The target is an ABM domain-containing protein from Pleosporales.

Target sequence: MTGILTTARLVFKDTSAREKAIEAFRKIIAFTTSNEPEVLQYVCALPVEDKSGTDIYMIEEYANQAASDAHLATKPVQDLIQLFTTGDVLAGPPEVHNCPVQHKKSLGQPLLVSSNPGIVLLHSTSTGADAWAKAVEDINELSFSAVVEDDETKGVPVGIDFR

Starting minibinder sequence: DVEVRFLYPNDEKEEKVELFLEEFEPSPRSFTLESLRDFAEYMIEKLREEAREVGDEEYRRFLEQKERNFRVLKTIVERLLSA

Predicted starting complex, target first:
Amino acid sequence: MTGILTTARLVFKDTSAREKAIEAFRKIIAFTTSNEPEVLQYVCALPVEDKSGTDIYMIEEYANQAASDAHLATKPVQDLIQLFTTGDVLAGPPEVHNCPVQHKKSLGQPLLVSSNPGIVLLHSTSTGADAWAKAVEDINELSFSAVVEDDETKGVPVGIDFR
Amino acid sequence: DVEVRFLYPNDEKEEKVELFLEEFEPSPRSFTLESLRDFAEYMIEKLREEAREVGDEEYRRFLEQKERNFRVLKTIVERLLSA
Repeated sequence: MTGILTTARLVFKDTSAREKAIEAFRKIIAFTTSNEPEVLQYVCALPVEDKSGTDIYMIEEYANQAASDAHLATKPVQDLIQLFTTGDVLAGPPEVHNCPVQHKKSLGQPLLVSSNPGIVLLHSTSTGADAWAKAVEDINELSFSAVVEDDETKGVPVGIDFR
Repeated sequence: DVEVRFLYPNDEKEEKVELFLEEFEPSPRSFTLESLRDFAEYMIEKLREEAREVGDEEYRRFLEQKERNFRVLKTIVERLLSA
């Protein structure tokens, strides 16, 4: 019933370090797609404004907390964690937000099904989750949106995928 | 204020992403709703102009899809401004 949206910003020491992480995430995605039906979204995304090529944003959706916990326990995720803890690839601590989903609009497809998705992550400090949810509710061009509130930042992370 | 990250999937064809990044100037990461509307309108016009000059059909369709993406973003922001 209560879905979890996890977003993470990962900053790597250099492009080579990021490439190692991208490969680790590819292994997770391949495993998760075949074995974890309660992981509803698992998107490895790169910011357009990151000219240095050192950042990854993860957008993950779990059907419930148990699915999130089970995901962390899998072999490919444990391998990623070992890379992050012993591989000296991160420039700083990951920024992670785990939030109960308040509003979701989905065509039932993973975010990366489209060959040309537009992905936007927004953090709003002045407009609340209900206003964002209402603003996106009937837009047929959206294949996915999730609106949450993050108590720590008071922002509203919104994942938007355009068709 | 709204902080915005524009993202692309890591499996997008690198060639198309590189061309798009050359046209996409560094954006502000923090917007008011009004400046985000204005930025979306700027991007709509920029992408439309670029698409008119492109000879490659695949790249032109890529730019047209990105224009539609910003039109949707603009619509969302306009709804928030009028609420």

All structures and binding effects below are computed predictions, not measurements.

## Variant 1

The binder received P9L, S27W, S30R and V72A. P9 lay against target L112 and P117, and V72 against target I139, E141, L142 and F162. Neither serine had a steady contact.

Predicted binding moved upward, and this became the running best. L9 additionally reached target I119, W27 met target V48 and E49, and binder E25 gained a salt bridge to target K51. R30 stayed free, while A72 kept only target F162. The larger hydrophobic loop residues plausibly helped, though no replacement was tested alone.

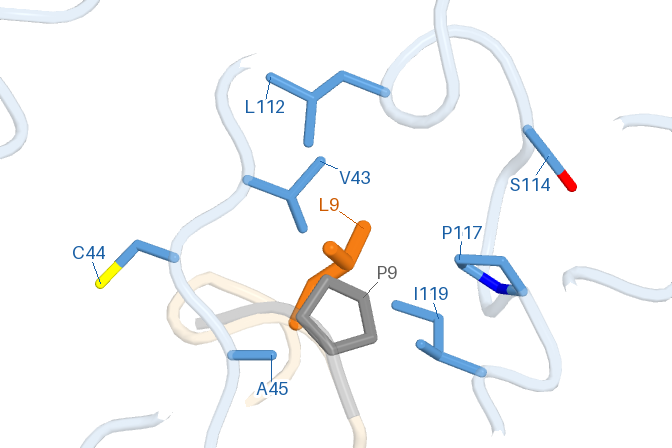
P9L near target L112, P117 and I119, with the old side chain gray, the new orange and the target blue. The close-ups each come from a single predicted structure, whose polar contacts are dashed; the description keeps to bonds found in a majority of the models.

## Variant 2

Next came R5E, N10D, N69E and A72V. On the binder's strand, R5 hydrogen-bonded to target Y57. N10 touched target I22, C44 and L46, while N69 and A72 touched target F162.

The variant was predicted to perform on par with the running best and was set aside. E5 kept arginine's contacts, suggesting that positive charge was dispensable there. D10 traded a backbone bond with target C44 for a salt bridge to target R26.

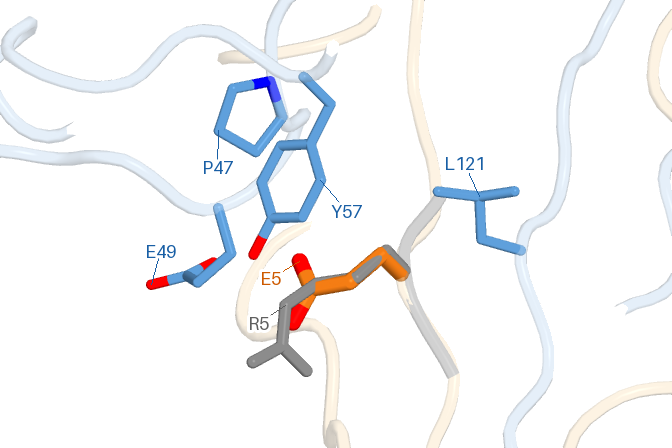
R5E near target Y57 and L121.

## Variant 3

This variant combined E3K, F6D, L36T and K66E. E3 paired with the target backbone at H123, F6 contacted target V48 and V120, L36 grazed target L122, and K66 hydrogen-bonded to target N116.

Together they severely compromised predicted affinity. The binder shifted, K3 and E66 had no steady partners, and D6 lost phenylalanine's contacts. Placing a charge at a hydrophobic site probably contributed.

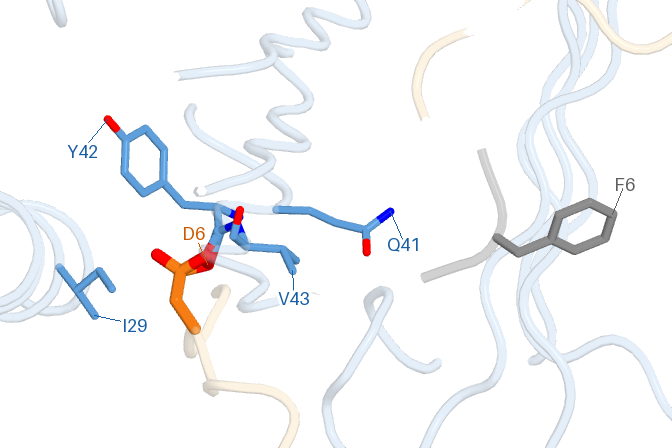
F6D near target I29 and Y42, with the old binder overlaid on the new pose.

## Variant 4

The replacements were E3D, R5V, K16Q and L33F. E3 and R5 made backbone bonds to target H123 and L121. K16 brushed target N116, and L33 brushed target T127 and W132.

Given these changes, the model expected diminished binding. Both backbone bonds survived and F33 rested on target T127, but binder D1 lost its bonds to target T125 and S126. Loosening at that end may explain the decline.

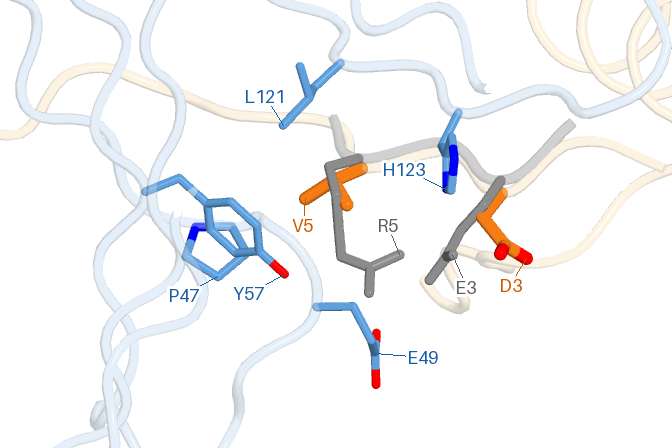
R5V and E3D near target Y57, L121 and H123.

## Variant 5

E25S was paired with L36V. E25 formed the salt bridge to target K51, and L36 only skimmed target L122.

The prediction marked the pair as strongly affinity-reducing. Neither new residue held a contact, the binder moved, and its W27 left target V48. The missing salt bridge hardly explains so large a drop, since variant 2 lost it too.

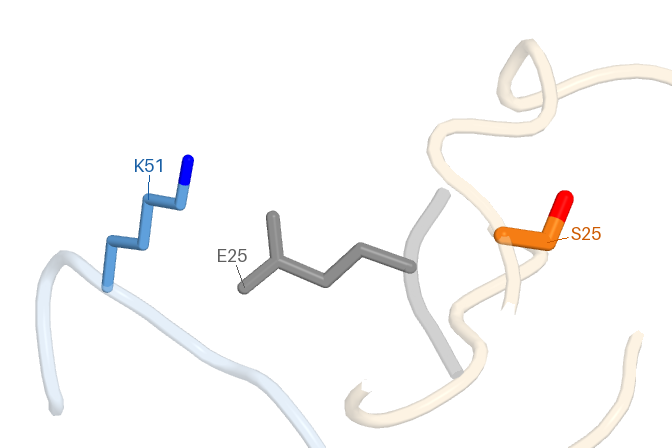
E25S near target K51.

## Variant 6

L7V came with E12R. The strand residue L7 nestled among target A45, L46, P47, Y57 and I119, whereas E12 grazed target S115 and N116.

The direction of predicted binding was downward. V7 kept its backbone bond but no longer reached target L46, R12 had no steady partner, and binder E25 lost its salt bridge. Valine may be too short for this pocket.

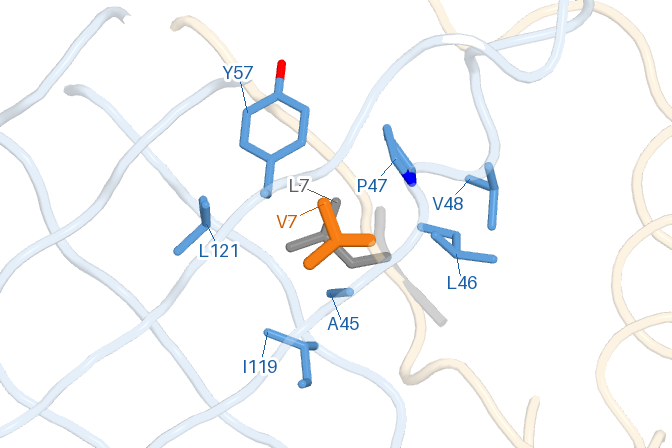
L7V among target A45, L46, Y57 and I119.

## Variant 7

V17Y, L21M, Q65D and L80V altered the binder's helices. V17 had no steady contact, L21 touched target V48, Q65 met target N116 and R163, and L80 lay on target A131, W132 and A135.

Against the target, modelled performance matched the running best, which stayed. M21 and D65 still reached target V48 and N116, respectively, while V80 met target T127 and W132. These sites appeared accommodating.

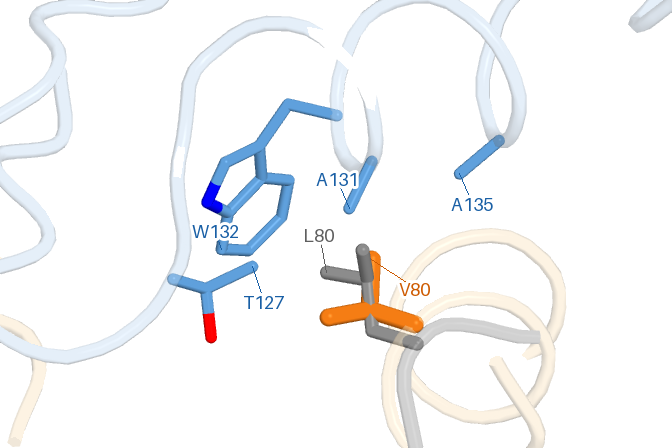
L80V near target T127, A131, W132 and A135.

## Variant 8

F6V accompanied R79N. F6 lay on target V48 and V120, and R79 formed a salt bridge with target D138.

Introduced into the binder, the pair compromised computed affinity. V6 bonded to the target backbone at L121 instead of V48, binder L7 lost much of its packing, and N79 lacked the salt bridge. A slipped strand, the lost charge pair, or both could be responsible.

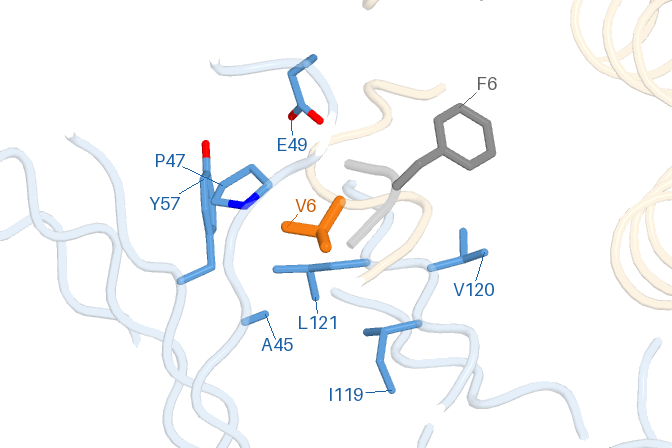
F6V near target Y57, I119 and L121.

## Variant 9

R5K, F6N, D11F and F62L were combined. R5 and F6 paired with target L121 and V48, D11 formed a salt bridge to target R26, and F62 touched target N116.

Binding was expected to be greatly diminished. In a shifted pose, N6 took over the bond to target L121, K5 turned to target E95, and binder L7 left target A45, L46 and P47. F11 found target P117 and I119, apparently too little to offset the displaced strand.

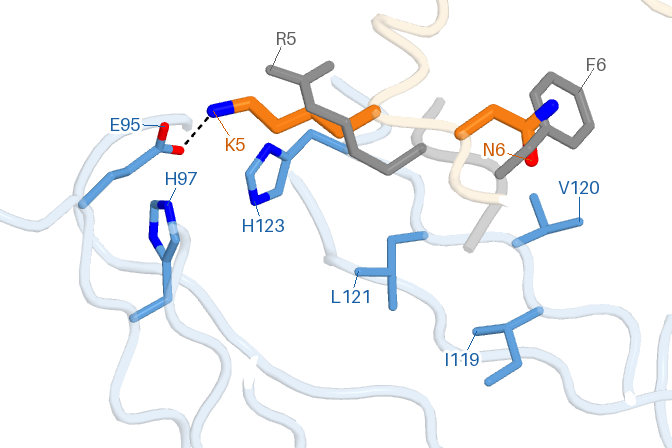
F6N and R5K near target E95, L121 and H123, with the old binder overlaid on the new pose.

## Variant 10

This variant carried V2S, R5Y, E12H and T75E. V2, R5 and T75 rested on target L122, Y57 and I139, respectively, while E12 was peripheral.

The set was computed to be sharply affinity-reducing. The binder shifted, S2 hydrogen-bonded to target S126, Y5 lay on target H123, and binder F6 lost its backbone bond to target V48. Removing the hydrophobic anchor at position 2 may have let the strand move.

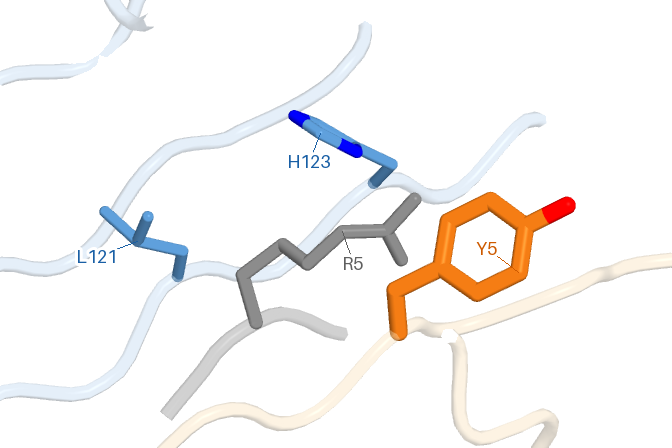
R5Y near target L121 and H123, with the old binder overlaid on the new pose.

## Variant 11

N10P was joined by L21A. The loop residue N10 touched target I22 and L46 and bonded to the target backbone at C44. L21 touched target V48.

Predicted affinity went up, making this the running best. P10 kept the packing without the backbone bond, A21 still touched target V48, and binder F20 now joined it there. Proline may have stiffened the loop, or alanine may have let the helix settle closer.

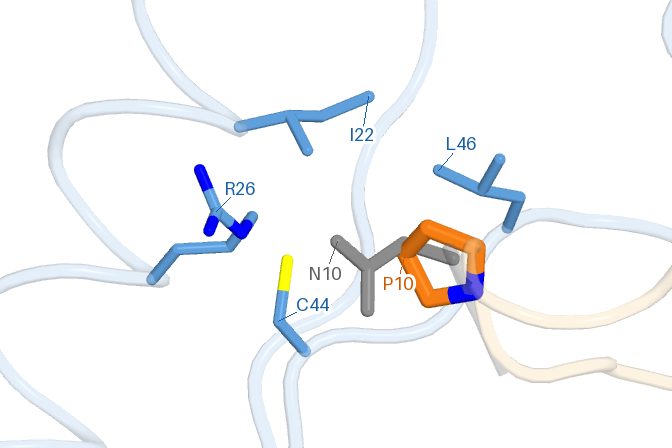
N10P near target I22, C44 and L46.

## Variant 12

Y8D and E25D followed. Y8 covered target L46, P47 and V48, and E25 paired with target K51.

The variant performed worse than the running best in the prediction. D25 preserved the salt bridge and D8 the backbone bond to target L46, but D8 packed only against target V48. Reduced nonpolar coverage seems the likelier cause.

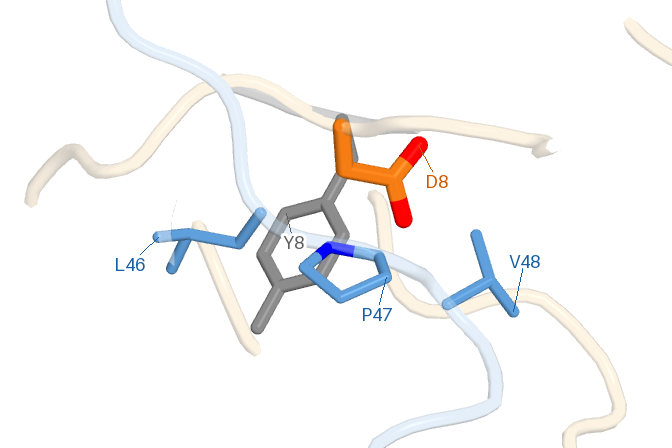
Y8D near target L46, P47 and V48.

## Variant 13

R5Y and Y8R changed the strand where R5 met target Y57 and Y8 spanned target L46 to V48.

With both introduced, predicted affinity was conserved, and the running best stayed. Y5 lay against target Y57 and L121. R8 covered target L46 and V48 and added a salt bridge to target D50. Unlike aspartate, arginine probably had the length to stand in for the ring.

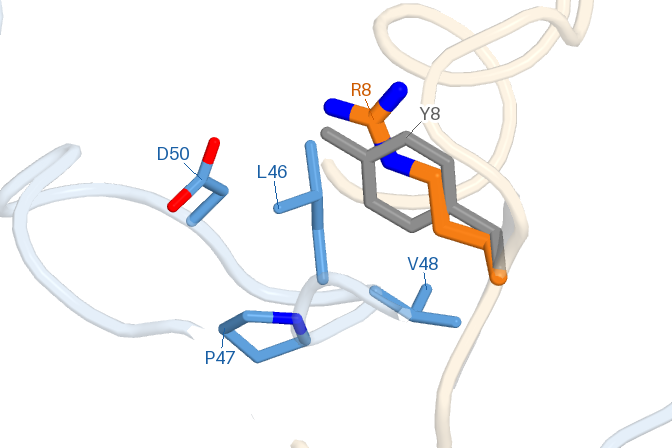
Y8R near target L46, V48 and D50.

## Variant 14

R5Y, F6I, L7F and L9A came together. R5 and L7 paired with target L121 and I119, F6 touched target V120, and L9 lay on target L112, P117 and I119.

The model expected weaker binding. Y5 and F7 now paired with target V120 and G118, each one residue earlier, and A9 made only glancing contact. The altered strand alignment and lost loop packing could both have mattered.

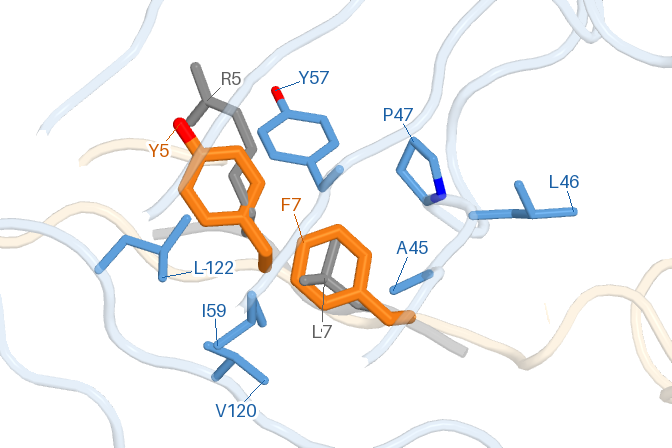
L7F and R5Y near target Y57, I59, V120 and L122.

## Variant 15

Q65E and L73V changed the binder's third helix, where Q65 hydrogen-bonded to target N116 and L73 touched target F162.

The pair was rated affinity-neutral by the model and was not kept. E65 still bonded to target N116, while V73 merely brushed target V120, suggesting that leucine's contact was not essential.

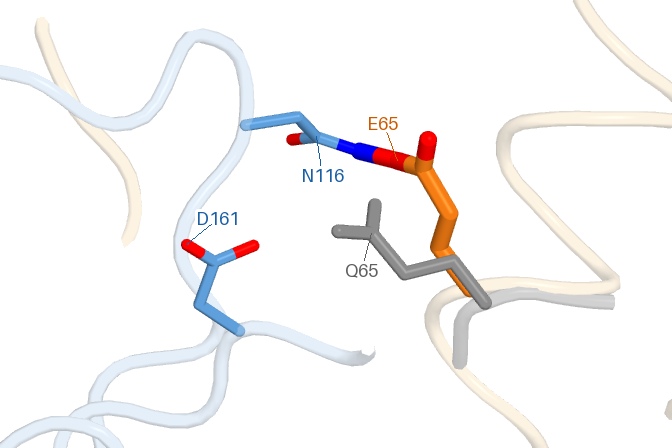
Q65E near target N116 and D161.

## Variant 16

L7M and L9M replaced leucines that both touched target I119, with L9 also covering target L112 and P117.

Modelled binding moved downward. Neither methionine retained target I119: M7 paired with target G118, and M9 turned toward target V43 and A45. Binder W27 also lost its packing. Branched leucine may fit this surface better than flexible methionine.

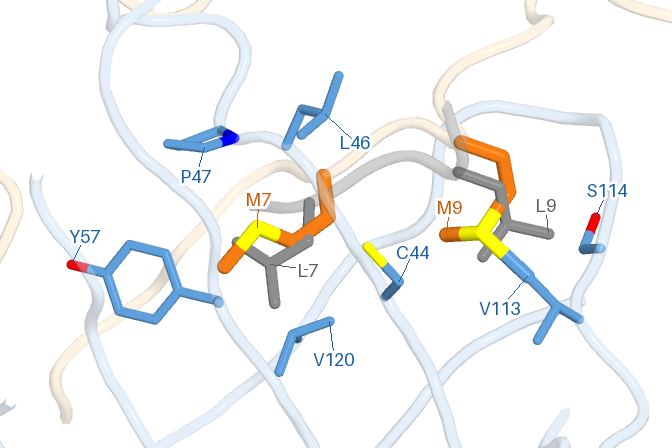
L7M and L9M near target C44, L46, P47 and Y57.

## Variant 17

The replacements were D1E, F6Y, E12I and K16R. D1 bonded to target T125, F6 contacted target V48 and V120, and E12 and K16 grazed target N116.

Predicted performance fell below the running best. E1 kept its bonds, and I12 and R16 had no steady partners, but Y6 switched to target L121. Its added hydroxyl may have been unwelcome in phenylalanine's site.

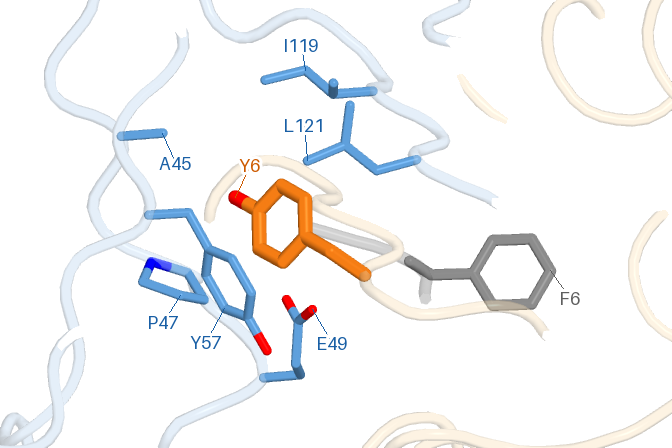
F6Y near target Y57, I119 and L121, with the old binder overlaid on the new pose.

## The resulting design

Variant 11 was the overall best, carrying P9L, N10P, L21A, S27W, S30R and V72A. It was predicted to bind far better than the start, with a confidently modelled interface.

Final sequence: DVEVRFLYLPDEKEEKVELFAEEFEPWPRRFTLESLRDFAEYMIEKLREEAREVGDEEYRRFLEQKERNFRALKTIVERLLSA

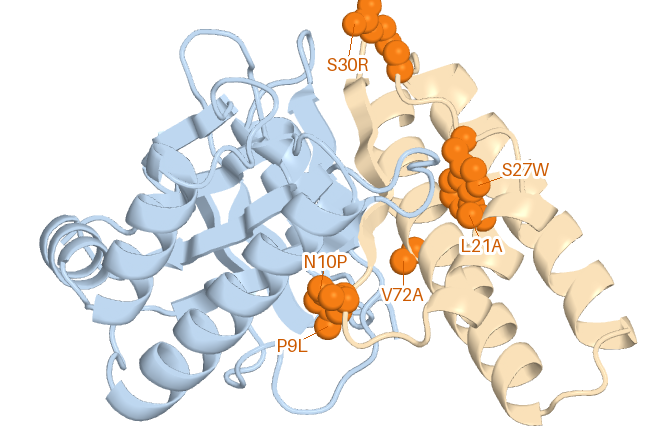
The final complex, with the target pale blue, the binder pale orange and the changed side chains as orange spheres.

The predictions favor a binder strand whose backbone pairs with target L46 and V48 on one side and I119, L121 and H123 on the other. Binder F6 and L7 appear central: every variant replacing either fared worse, although always alongside other changes. Position 2 seems to suit a hydrophobic residue, and position 8 a long or aromatic one, while position 5 accepted glutamate or tyrosine in some combinations.

Around the strand, the predictions favor binder L9 and P10 in the loop, and A21 and W27 against target V48, as parts of the combinations tested. Hydrophobic binder I76 and L80 cover the target helix around W132, with R79 pairing with target D138. The models argue against aspartate at binder positions 6 and 8, and against replacements that pull the strand out of alignment, even when they create new contacts.